The target is a four helix bundle protein from Bacteroidota, possibly one domain of a larger chain. Its site is a mostly helical surface where aromatic and aliphatic side chains lie among positively charged ones.

The target's sequence: MDCGHLILSLPTNVVNHAYSAQLIKSSSSVGANYRATRRAKSKADFINKFKIVEEETDESLFFLELIVEFNKEKRDKIAILYKEGEEILKIIVASLKTLRK

The starting binder, a 93-residue miniprotein: MITGEELVKELFNIAEKIKNGNFSLEEVKELFLKAADKVEDMEEFKKELKNAKSYDEVASAVIWAMGQVSIDWKEGLKSMGGVLEAFEEVKKR

Modelled complex:
């Protein structure tokens, strides 16, 4: 997810600052933890790292939900990012299910 | 020899090929084994493919291999999605 452009477009206030900081952290962690899967020592280790990617993706979706509640004028832009995150989450969940078979 | 990113693309392309054709399990395994030979140190992937007894086990091996060699996380995840979709279509037959 590319949340940086959304965050730069938000009005400066206490709520947006707090939620944006958390969204940046979780969305950046998706990519970082995915990259860590390259260093997995076993299939079980790969699965565990991929579970972290799932958690960070879900957390990112949650903060997008909170941000939209306080930034209704950005709803269309937020919806595009949210849909992308849902697609990514679906792929991660299906991947984990397949890896365990 | 090809790069890890090129392998990700080739694994995806193989998945698209099997989605659109009629391949036996053994033919599918051979297609992925040929791709594995183009990259060094894919011995675990090759072992998983040789031992696979179902399309689910082949899909599992492919997903793990993609994660091991992928650099671009967005493209990597999209490619995994395509592989998963292809195997779901094959299983319906």
């Amino acid at each position: 997810m590319d949340c940086g452009h959304l965050i730069l477009s938000l009005p400066t206030n206490v709520v947006n600052h707090a939620y944006s900081a958390q969204l940046i952290k979780s969305s950046s962690s998706v990519g970082a933890n995915y990259r860590a899967t390259r260093r997995a020592k076993s299939k079980a280790d790969f699965i565990n790292k991929f579970k972290i990617v799932e958690e960070e993706t879900d957390e990112s979706l949650f903060f997008l939900e909170l941000i939209v509640e306080f930034n209704k004028e950005k709803r269309d832009k937020i919806a595009i990012l949210y849909k992308e995150g849902e697609e990514i989450l679906k792929i991660i969940v299906a991947s984990l299910k397949t890896l365990r078979k | 020899m090809i790069t890890g990113e090129e392998l990700v693309k080739e694994l995806f392309n193989i998945a698209e090929k099997i989605k659109n054709g009629n391949f036996s399990l053994e033919e599918v395994k051979e297609l992925f084994l040929k791709a594995a030979d183009k990259v060094e140190d894919m011995e675990e992937f090759k072992k998983e493919l040789k031992n696979a007894k179902s399309y689910d086990e082949v899909a599992s091996a492919v997903i793990w291999a993609m994660g091991q060699v992928s650099i671009d996380w967005k493209e990597g995840l999209k490619s995994m999605g395509g592989v998963l979709e292809a195997f779901e279509e094959v299983k319906k037959r």

Every structure and every change in binding here is a computer's prediction, not a measurement. The binder's fourth helix runs past the target's Thr37, Lys43, Phe46 and Leu99, and its fifth covers Tyr34, Phe50 and Ala94. Each round alters the reference, the best design so far. Substitutions are always in the binder, while three-letter names denote target residues unless marked as the binder's.

Might isoleucine 71 to leucine, with leucine 77 to glutamate, be expected to weaken binding? Yes, far poorer binding is expected. Loop position 71 settles against Arg38, but position 77, in the fifth helix, leaves Tyr34 and Phe50 for Ile88 and Ile91. A charge among these greasy residues is the likely cost, though the pairing prevents firm blame.

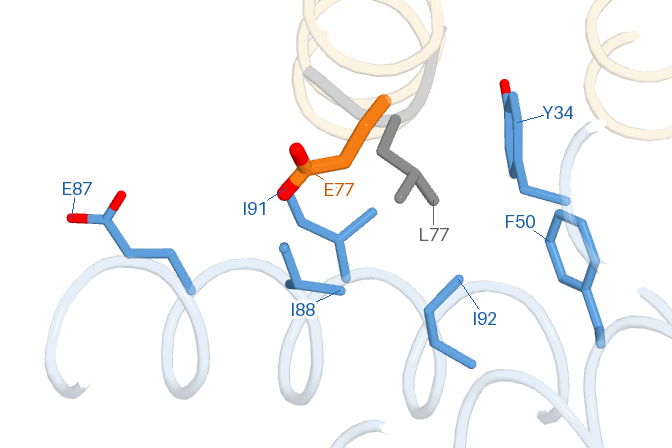
Leucine 77 to glutamate near Tyr34, Phe50, Ile88 and Ile91, with the old side chain gray, the new one orange and target residues blue. The close-ups each come from a single predicted structure, whose polar contacts are dashed; the description keeps to bonds found in a majority of the models.

Assume serine 60 to aspartate and glutamine 68 to phenylalanine, both in the fourth helix. Is binding predicted to drop? Yes, steeply, and no reliable bound structure emerges. The serine hydrogen bonds to Lys43 and the Leu99 backbone, while the glutamine only grazes Arg38. Aspartate cannot donate a hydrogen bond as serine does, but either substitution could be responsible.

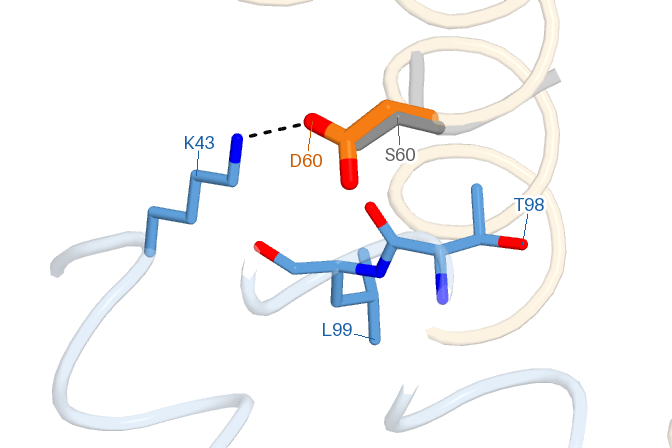
Serine 60 to aspartate, with Lys43, Thr98 and Leu99.

Would swapping the reference for the glycine 67 to alanine variant improve our hit? No, it is a predicted setback. The glycine's backbone hydrogen bonds to Thr37. Alanine meets Phe46 instead, and the binder's Ser60 and Ser70 lose their bonds to Lys43 and Tyr34. Even a methyl group seems to disturb the fourth helix's close approach.

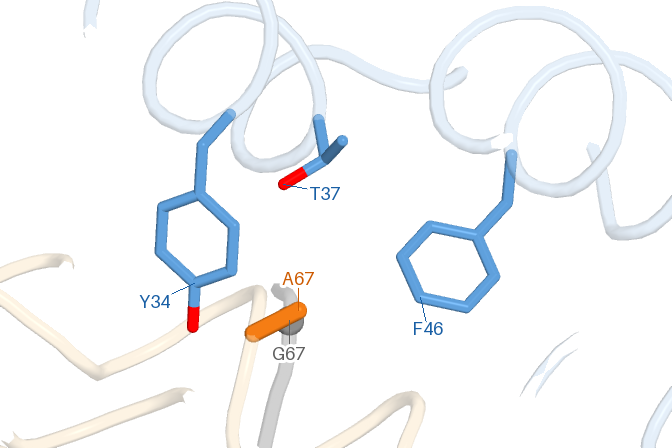
Glycine 67 to alanine, with Tyr34, Thr37 and Phe46.

Is glycine 76 to tyrosine an upgrade? No, it is a large predicted downgrade, with no trustworthy placement of the binder. This fifth-helix glycine just brushes Tyr34, and there is probably no room for a ring.

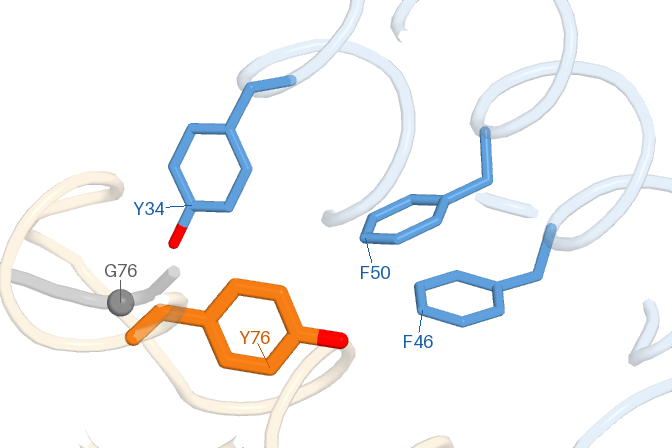
Glycine 76 to tyrosine, with Tyr34, Phe46 and Phe50.

What does alanine 59 to arginine do to binding? It impairs it, in the model. Where the fourth-helix alanine hardly reaches Thr98, arginine leans on it and forms a hydrogen bond. It also brings a positive charge close to Lys101, and that repulsion may outweigh the gain.

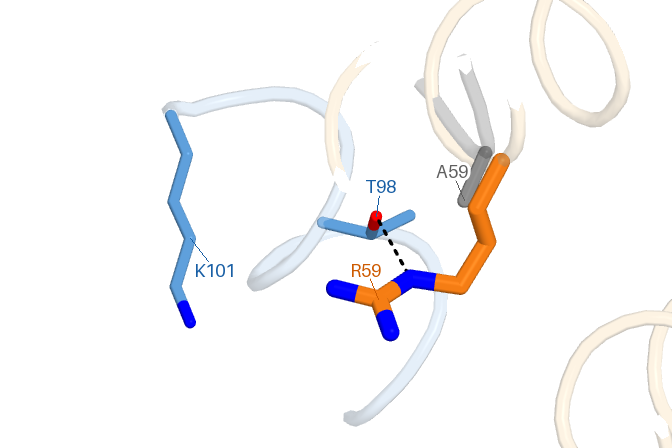
Alanine 59 to arginine, with Thr98 and Lys101.

Assuming we build isoleucine 63 to valine with tryptophan 73 to phenylalanine, would it beat the reference? Probably not; it is predicted to fall short. Valine still rests on Leu99. In the fifth helix, phenylalanine keeps Val30 and Tyr34 and exchanges Gly31 for Ile88. Both side chains shrink, but the contacts do not reveal which costs more.

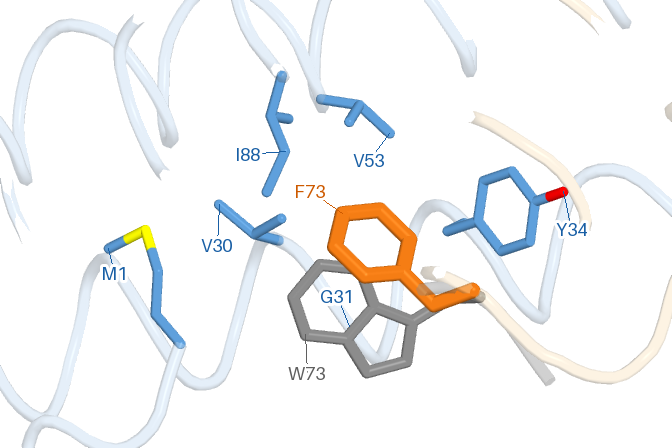
Tryptophan 73 to phenylalanine, with Val30, Gly31, Tyr34 and Ile88.

Might tryptophan 64 to tyrosine be expected to bind more poorly? No, it should bind better, and it becomes the reference. This fourth-helix ring still lies against Ser42, Lys43 and Phe46, and now hydrogen bonds to the Lys43 backbone. The binder's Glu48 also gains a salt bridge with Lys43. Tyrosine plausibly wins by keeping the packing while adding a well-placed hydroxyl.

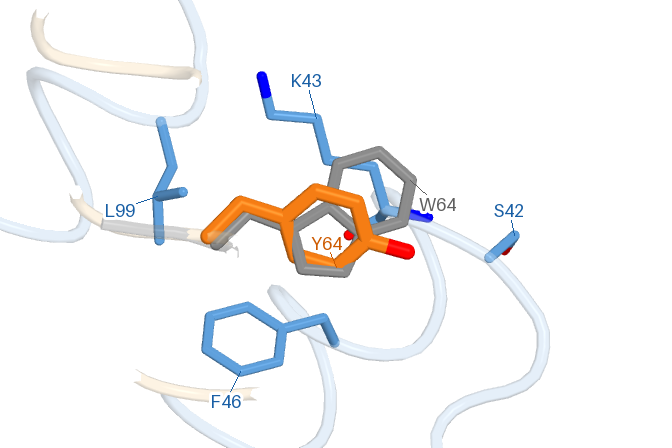
Tryptophan 64 to tyrosine, with Ser42, Lys43 and Phe46.

Assume methionine 80 to tyrosine is introduced. Is binding predicted to drop? Yes, sharply. Both side chains reach from the fifth helix to Tyr34 and Phe50, but with tyrosine the binder's Ser70 leaves Tyr34 and its Trp73 leaves Gly31. A rigid ring may pry apart surfaces that flexible methionine fits between.

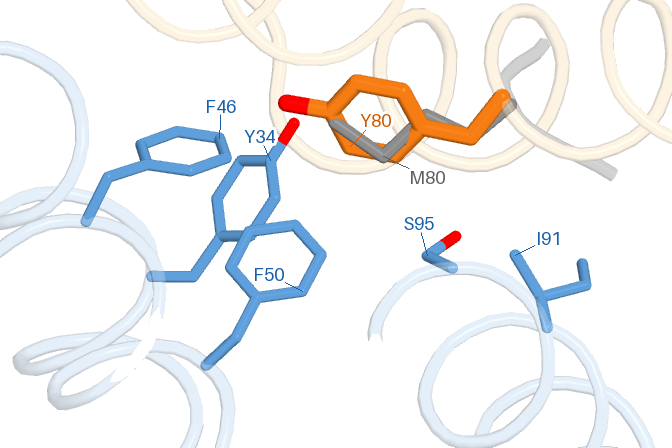
Methionine 80 to tyrosine, with Tyr34, Phe50 and Ile91.

Would trading the reference for leucine 84 to histidine improve our hit? No, the model sees a setback. Farther along the fifth helix, leucine covers Ala94, Ser95 and Thr98. Histidine keeps Ala94 and hydrogen bonds to Thr98, but a polar ring apparently suits this patch less than an aliphatic chain.

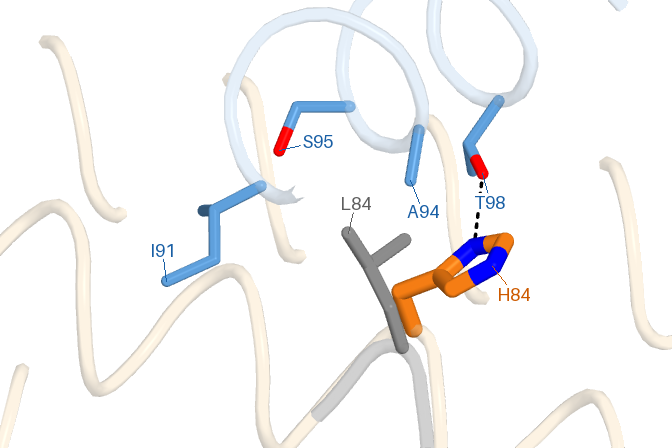
Leucine 84 to histidine, with Ala94, Ser95 and Thr98.

Is lysine 78 to glutamine an upgrade? No, it is a predicted sideways move, and the reference stays. Neither side chain makes lasting contact from this fifth-helix position, so its charge seems to matter little.

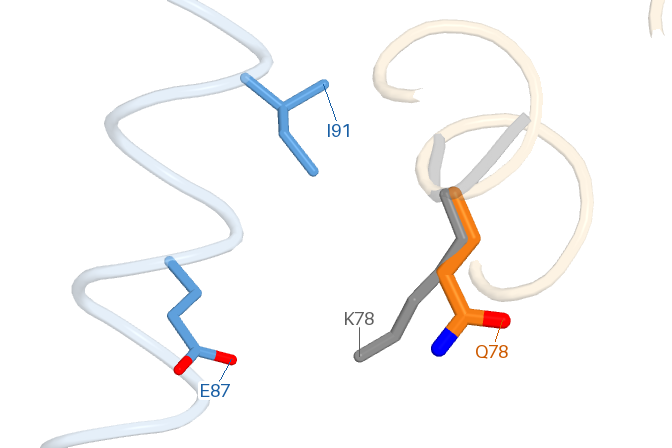
Lysine 78 to glutamine, with Glu87 and Ile91.

What does glycine 67 to aspartate do to binding? It is predicted to impair it badly. Aspartate hydrogen bonds to Tyr34 and Thr37 and presses on Phe46, all of which glycine only skims. Yet the binder's Ser60 loses its bonds to the Thr98 and Leu99 backbone. Making room for a side chain probably shifts the helix.

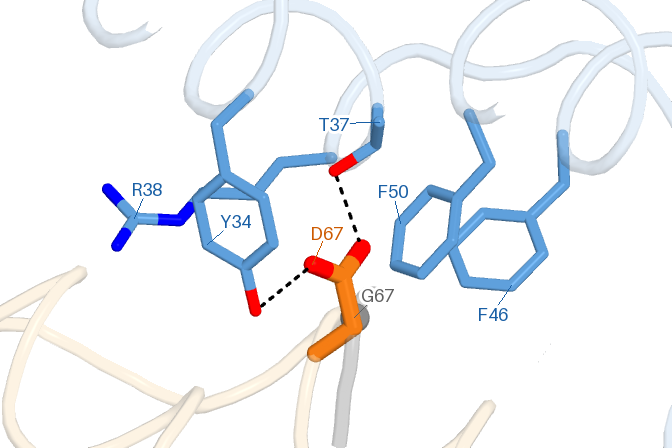
Glycine 67 to aspartate, with Tyr34, Thr37 and Phe46.

Assuming we build isoleucine 71 to glutamate with phenylalanine 87 to leucine, would it beat the reference? Probably not; weaker binding is predicted. Isoleucine rests on Arg38 in this reference, whereas glutamate merely grazes Arg35 and Arg38, forming no salt bridge. Position 87, in the fifth helix, has no stable target contact either way. The binder's Ser60 again loses its bonds to the target backbone, and we cannot say which substitution is responsible.

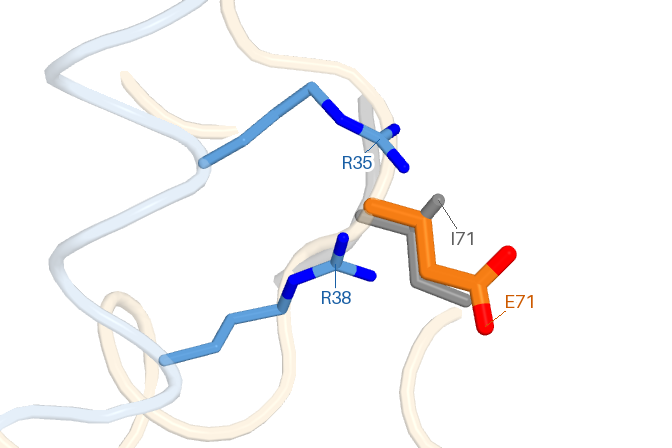
Isoleucine 71 to glutamate, with Arg35 and Arg38.

Might aspartate 56 to glutamate, with methionine 80 to phenylalanine, be expected to bind more poorly? Yes, much more poorly. In the fourth helix, the longer acid still touches Lys101 but loses the salt bridge. Phenylalanine keeps Phe50 and gives up Tyr34. Either loss could matter, although the result echoes the earlier ring at position 80.

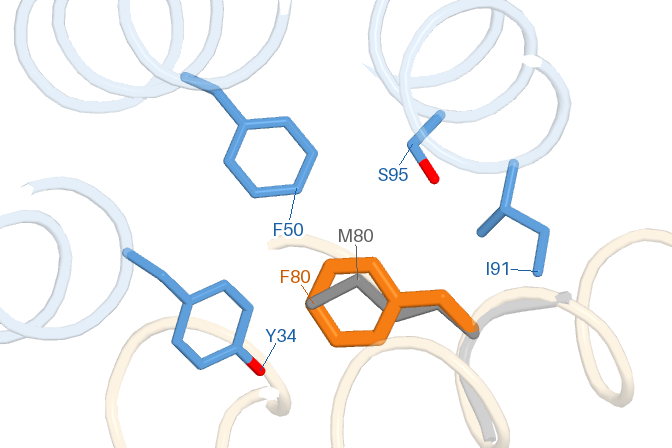
Methionine 80 to phenylalanine, with Tyr34 and Phe50.

Assume glutamine 68 to leucine is introduced. Is binding predicted to drop? No, it is predicted to rise, and this becomes the reference. Glutamine brushes Arg38 and Phe46; leucine also brushes Thr37 and Ala40, and the binder's Leu77 gains Ile92. Such light contacts explain little, though leucine's nonpolar surface and preference for helices may help.

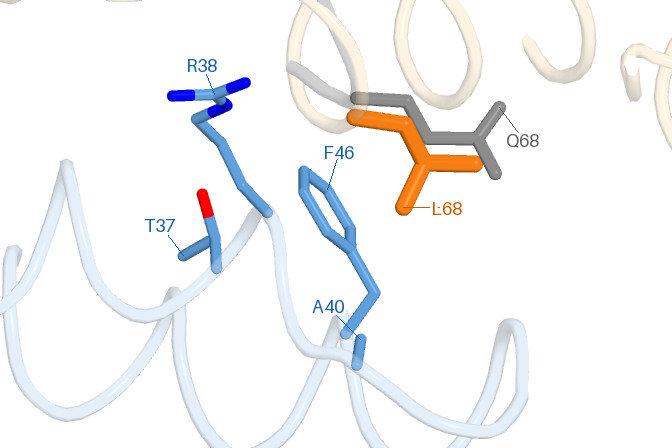
Glutamine 68 to leucine, with Thr37, Arg38, Ala40 and Phe46.

Would swapping the reference for glycine 67 to glutamine improve our hit? No, it is a large predicted setback, and the model finds no convincing complex. As with alanine and aspartate, the space beside Thr37 and Phe46 appears too tight for a side chain.

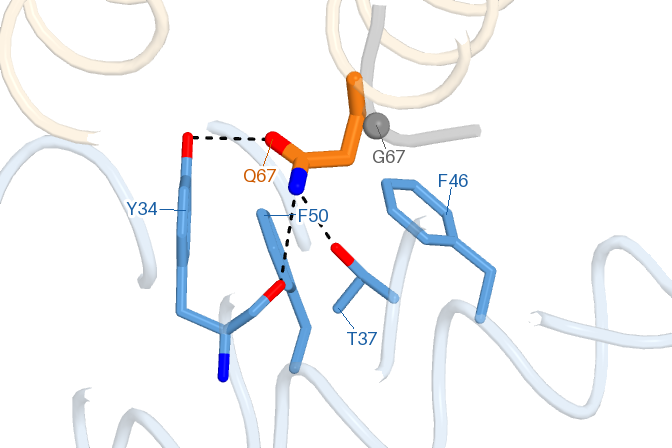
Glycine 67 to glutamine, with Tyr34, Thr37 and Phe46.

Is tryptophan 73 to glutamate an upgrade? Yes, a predicted upgrade, and we carry it forward. Glutamate still lies against Gly31 and Tyr34, loses Val30 and forms no salt bridge. The contacts do not explain the gain, but a large aromatic is evidently dispensable here.

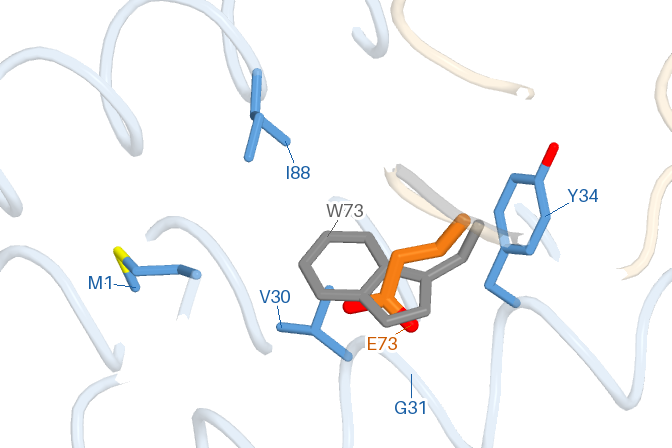
Tryptophan 73 to glutamate, with Val30, Gly31 and Tyr34.

What does leucine 84 to valine do to binding? It leaves predicted binding about unchanged, so leucine stays. Valine holds Ala94 but no longer reaches Ser95 or Thr98. Since histidine fares worse, nonpolar character may matter more here than reach.

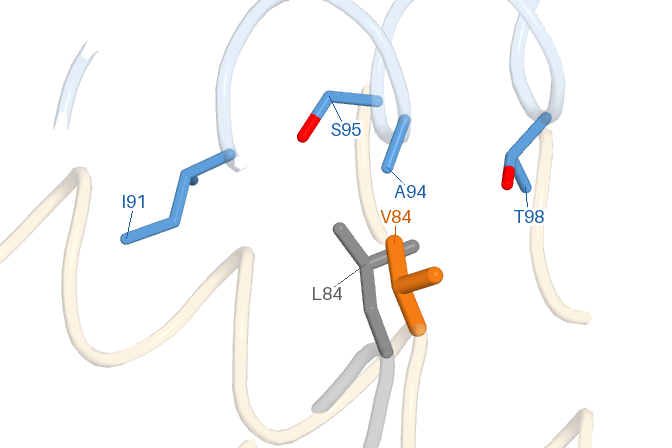
Leucine 84 to valine, with Ala94, Ser95 and Thr98.

Assuming we build serine 70 to valine, would it beat the reference? Probably not; the model has it falling short. This loop serine nestles against Tyr34 and hydrogen bonds to it, while valine scarcely touches it. The lost bond may contribute, as may a branched side chain's awkwardness in the loop.

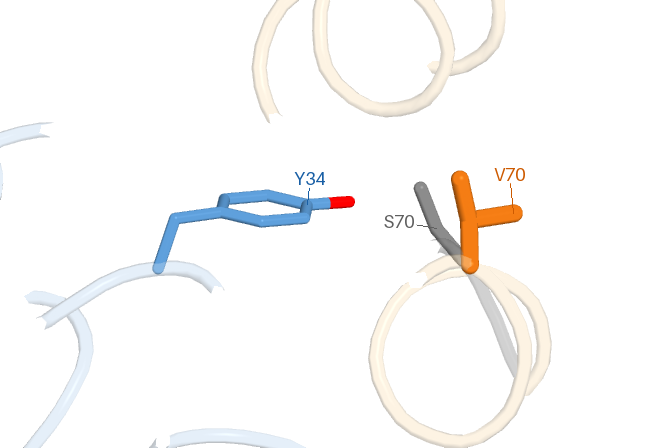
Serine 70 to valine, with Tyr34.

Might methionine 66 to isoleucine, with isoleucine 71 to glycine, be expected to bind more poorly? No, it should bind better, and both are kept. Position 66, in the fourth helix, goes from no steady contact to brushing Tyr34, while glycine gives up the packing on Arg38. The binder's Ser70 leaves Tyr34, so that bond is not essential. Its Ile63 gains Thr98, and its Leu84 trades Thr98 for Ile91. A more flexible loop may let the helices settle, but neither substitution can claim the credit alone.

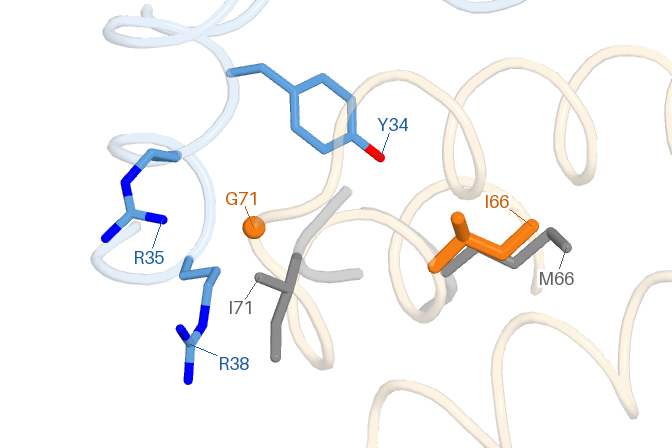
Isoleucine 71 to glycine and methionine 66 to isoleucine, with Tyr34, Arg35 and Arg38.

That design is the best overall, with a confidently modelled interface and far better predicted binding than the start. It carries tryptophan 64 to tyrosine, methionine 66 to isoleucine, glutamine 68 to leucine, isoleucine 71 to glycine and tryptophan 73 to glutamate.

Its sequence: MITGEELVKELFNIAEKIKNGNFSLEEVKELFLKAADKVEDMEEFKKELKNAKSYDEVASAVIYAIGLVSGDEKEGLKSMGGVLEAFEEVKKR

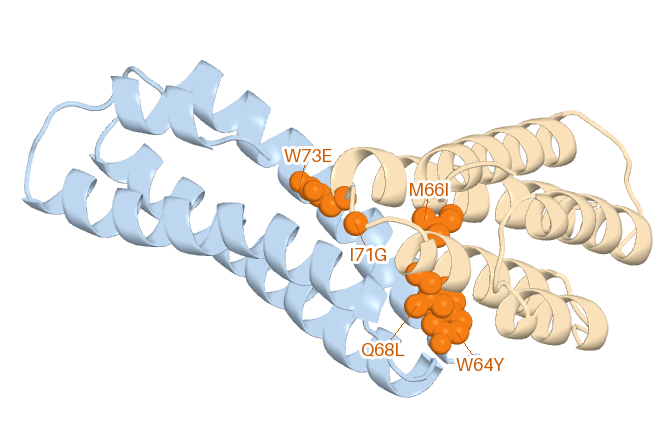
The whole final complex, with the target pale blue, the binder pale orange and side chains that differ from the start as orange spheres.

So what does this target want? The predictions favor a nonpolar center, with the binder's Leu77 and Met80 on the target's Tyr34 and Phe50, its Ile63 on Leu99, and leucine or valine at 84 on Ala94. They favor glycine at 67 and 76, where space seems scarce, and tyrosine at 64 to pack on Phe46 and bond to the Lys43 backbone. The binder's Ser60 supplies a small hydroxyl for further hydrogen bonds, while its Glu48 and Asp56 pair with the target's Lys43 and Lys101. Leucine at 68, glutamate at 73 and the combination of isoleucine at 66 with glycine at 71 are favored for less clear reasons.

The predictions discourage side chains at 67, rings at 76 or 80, valine at 70, histidine at 84, added positive charge near Lys101 and, less certainly, an acid at 60 or 77. On this surface, a new hydrogen bond appears to pay only when the surrounding fit survives.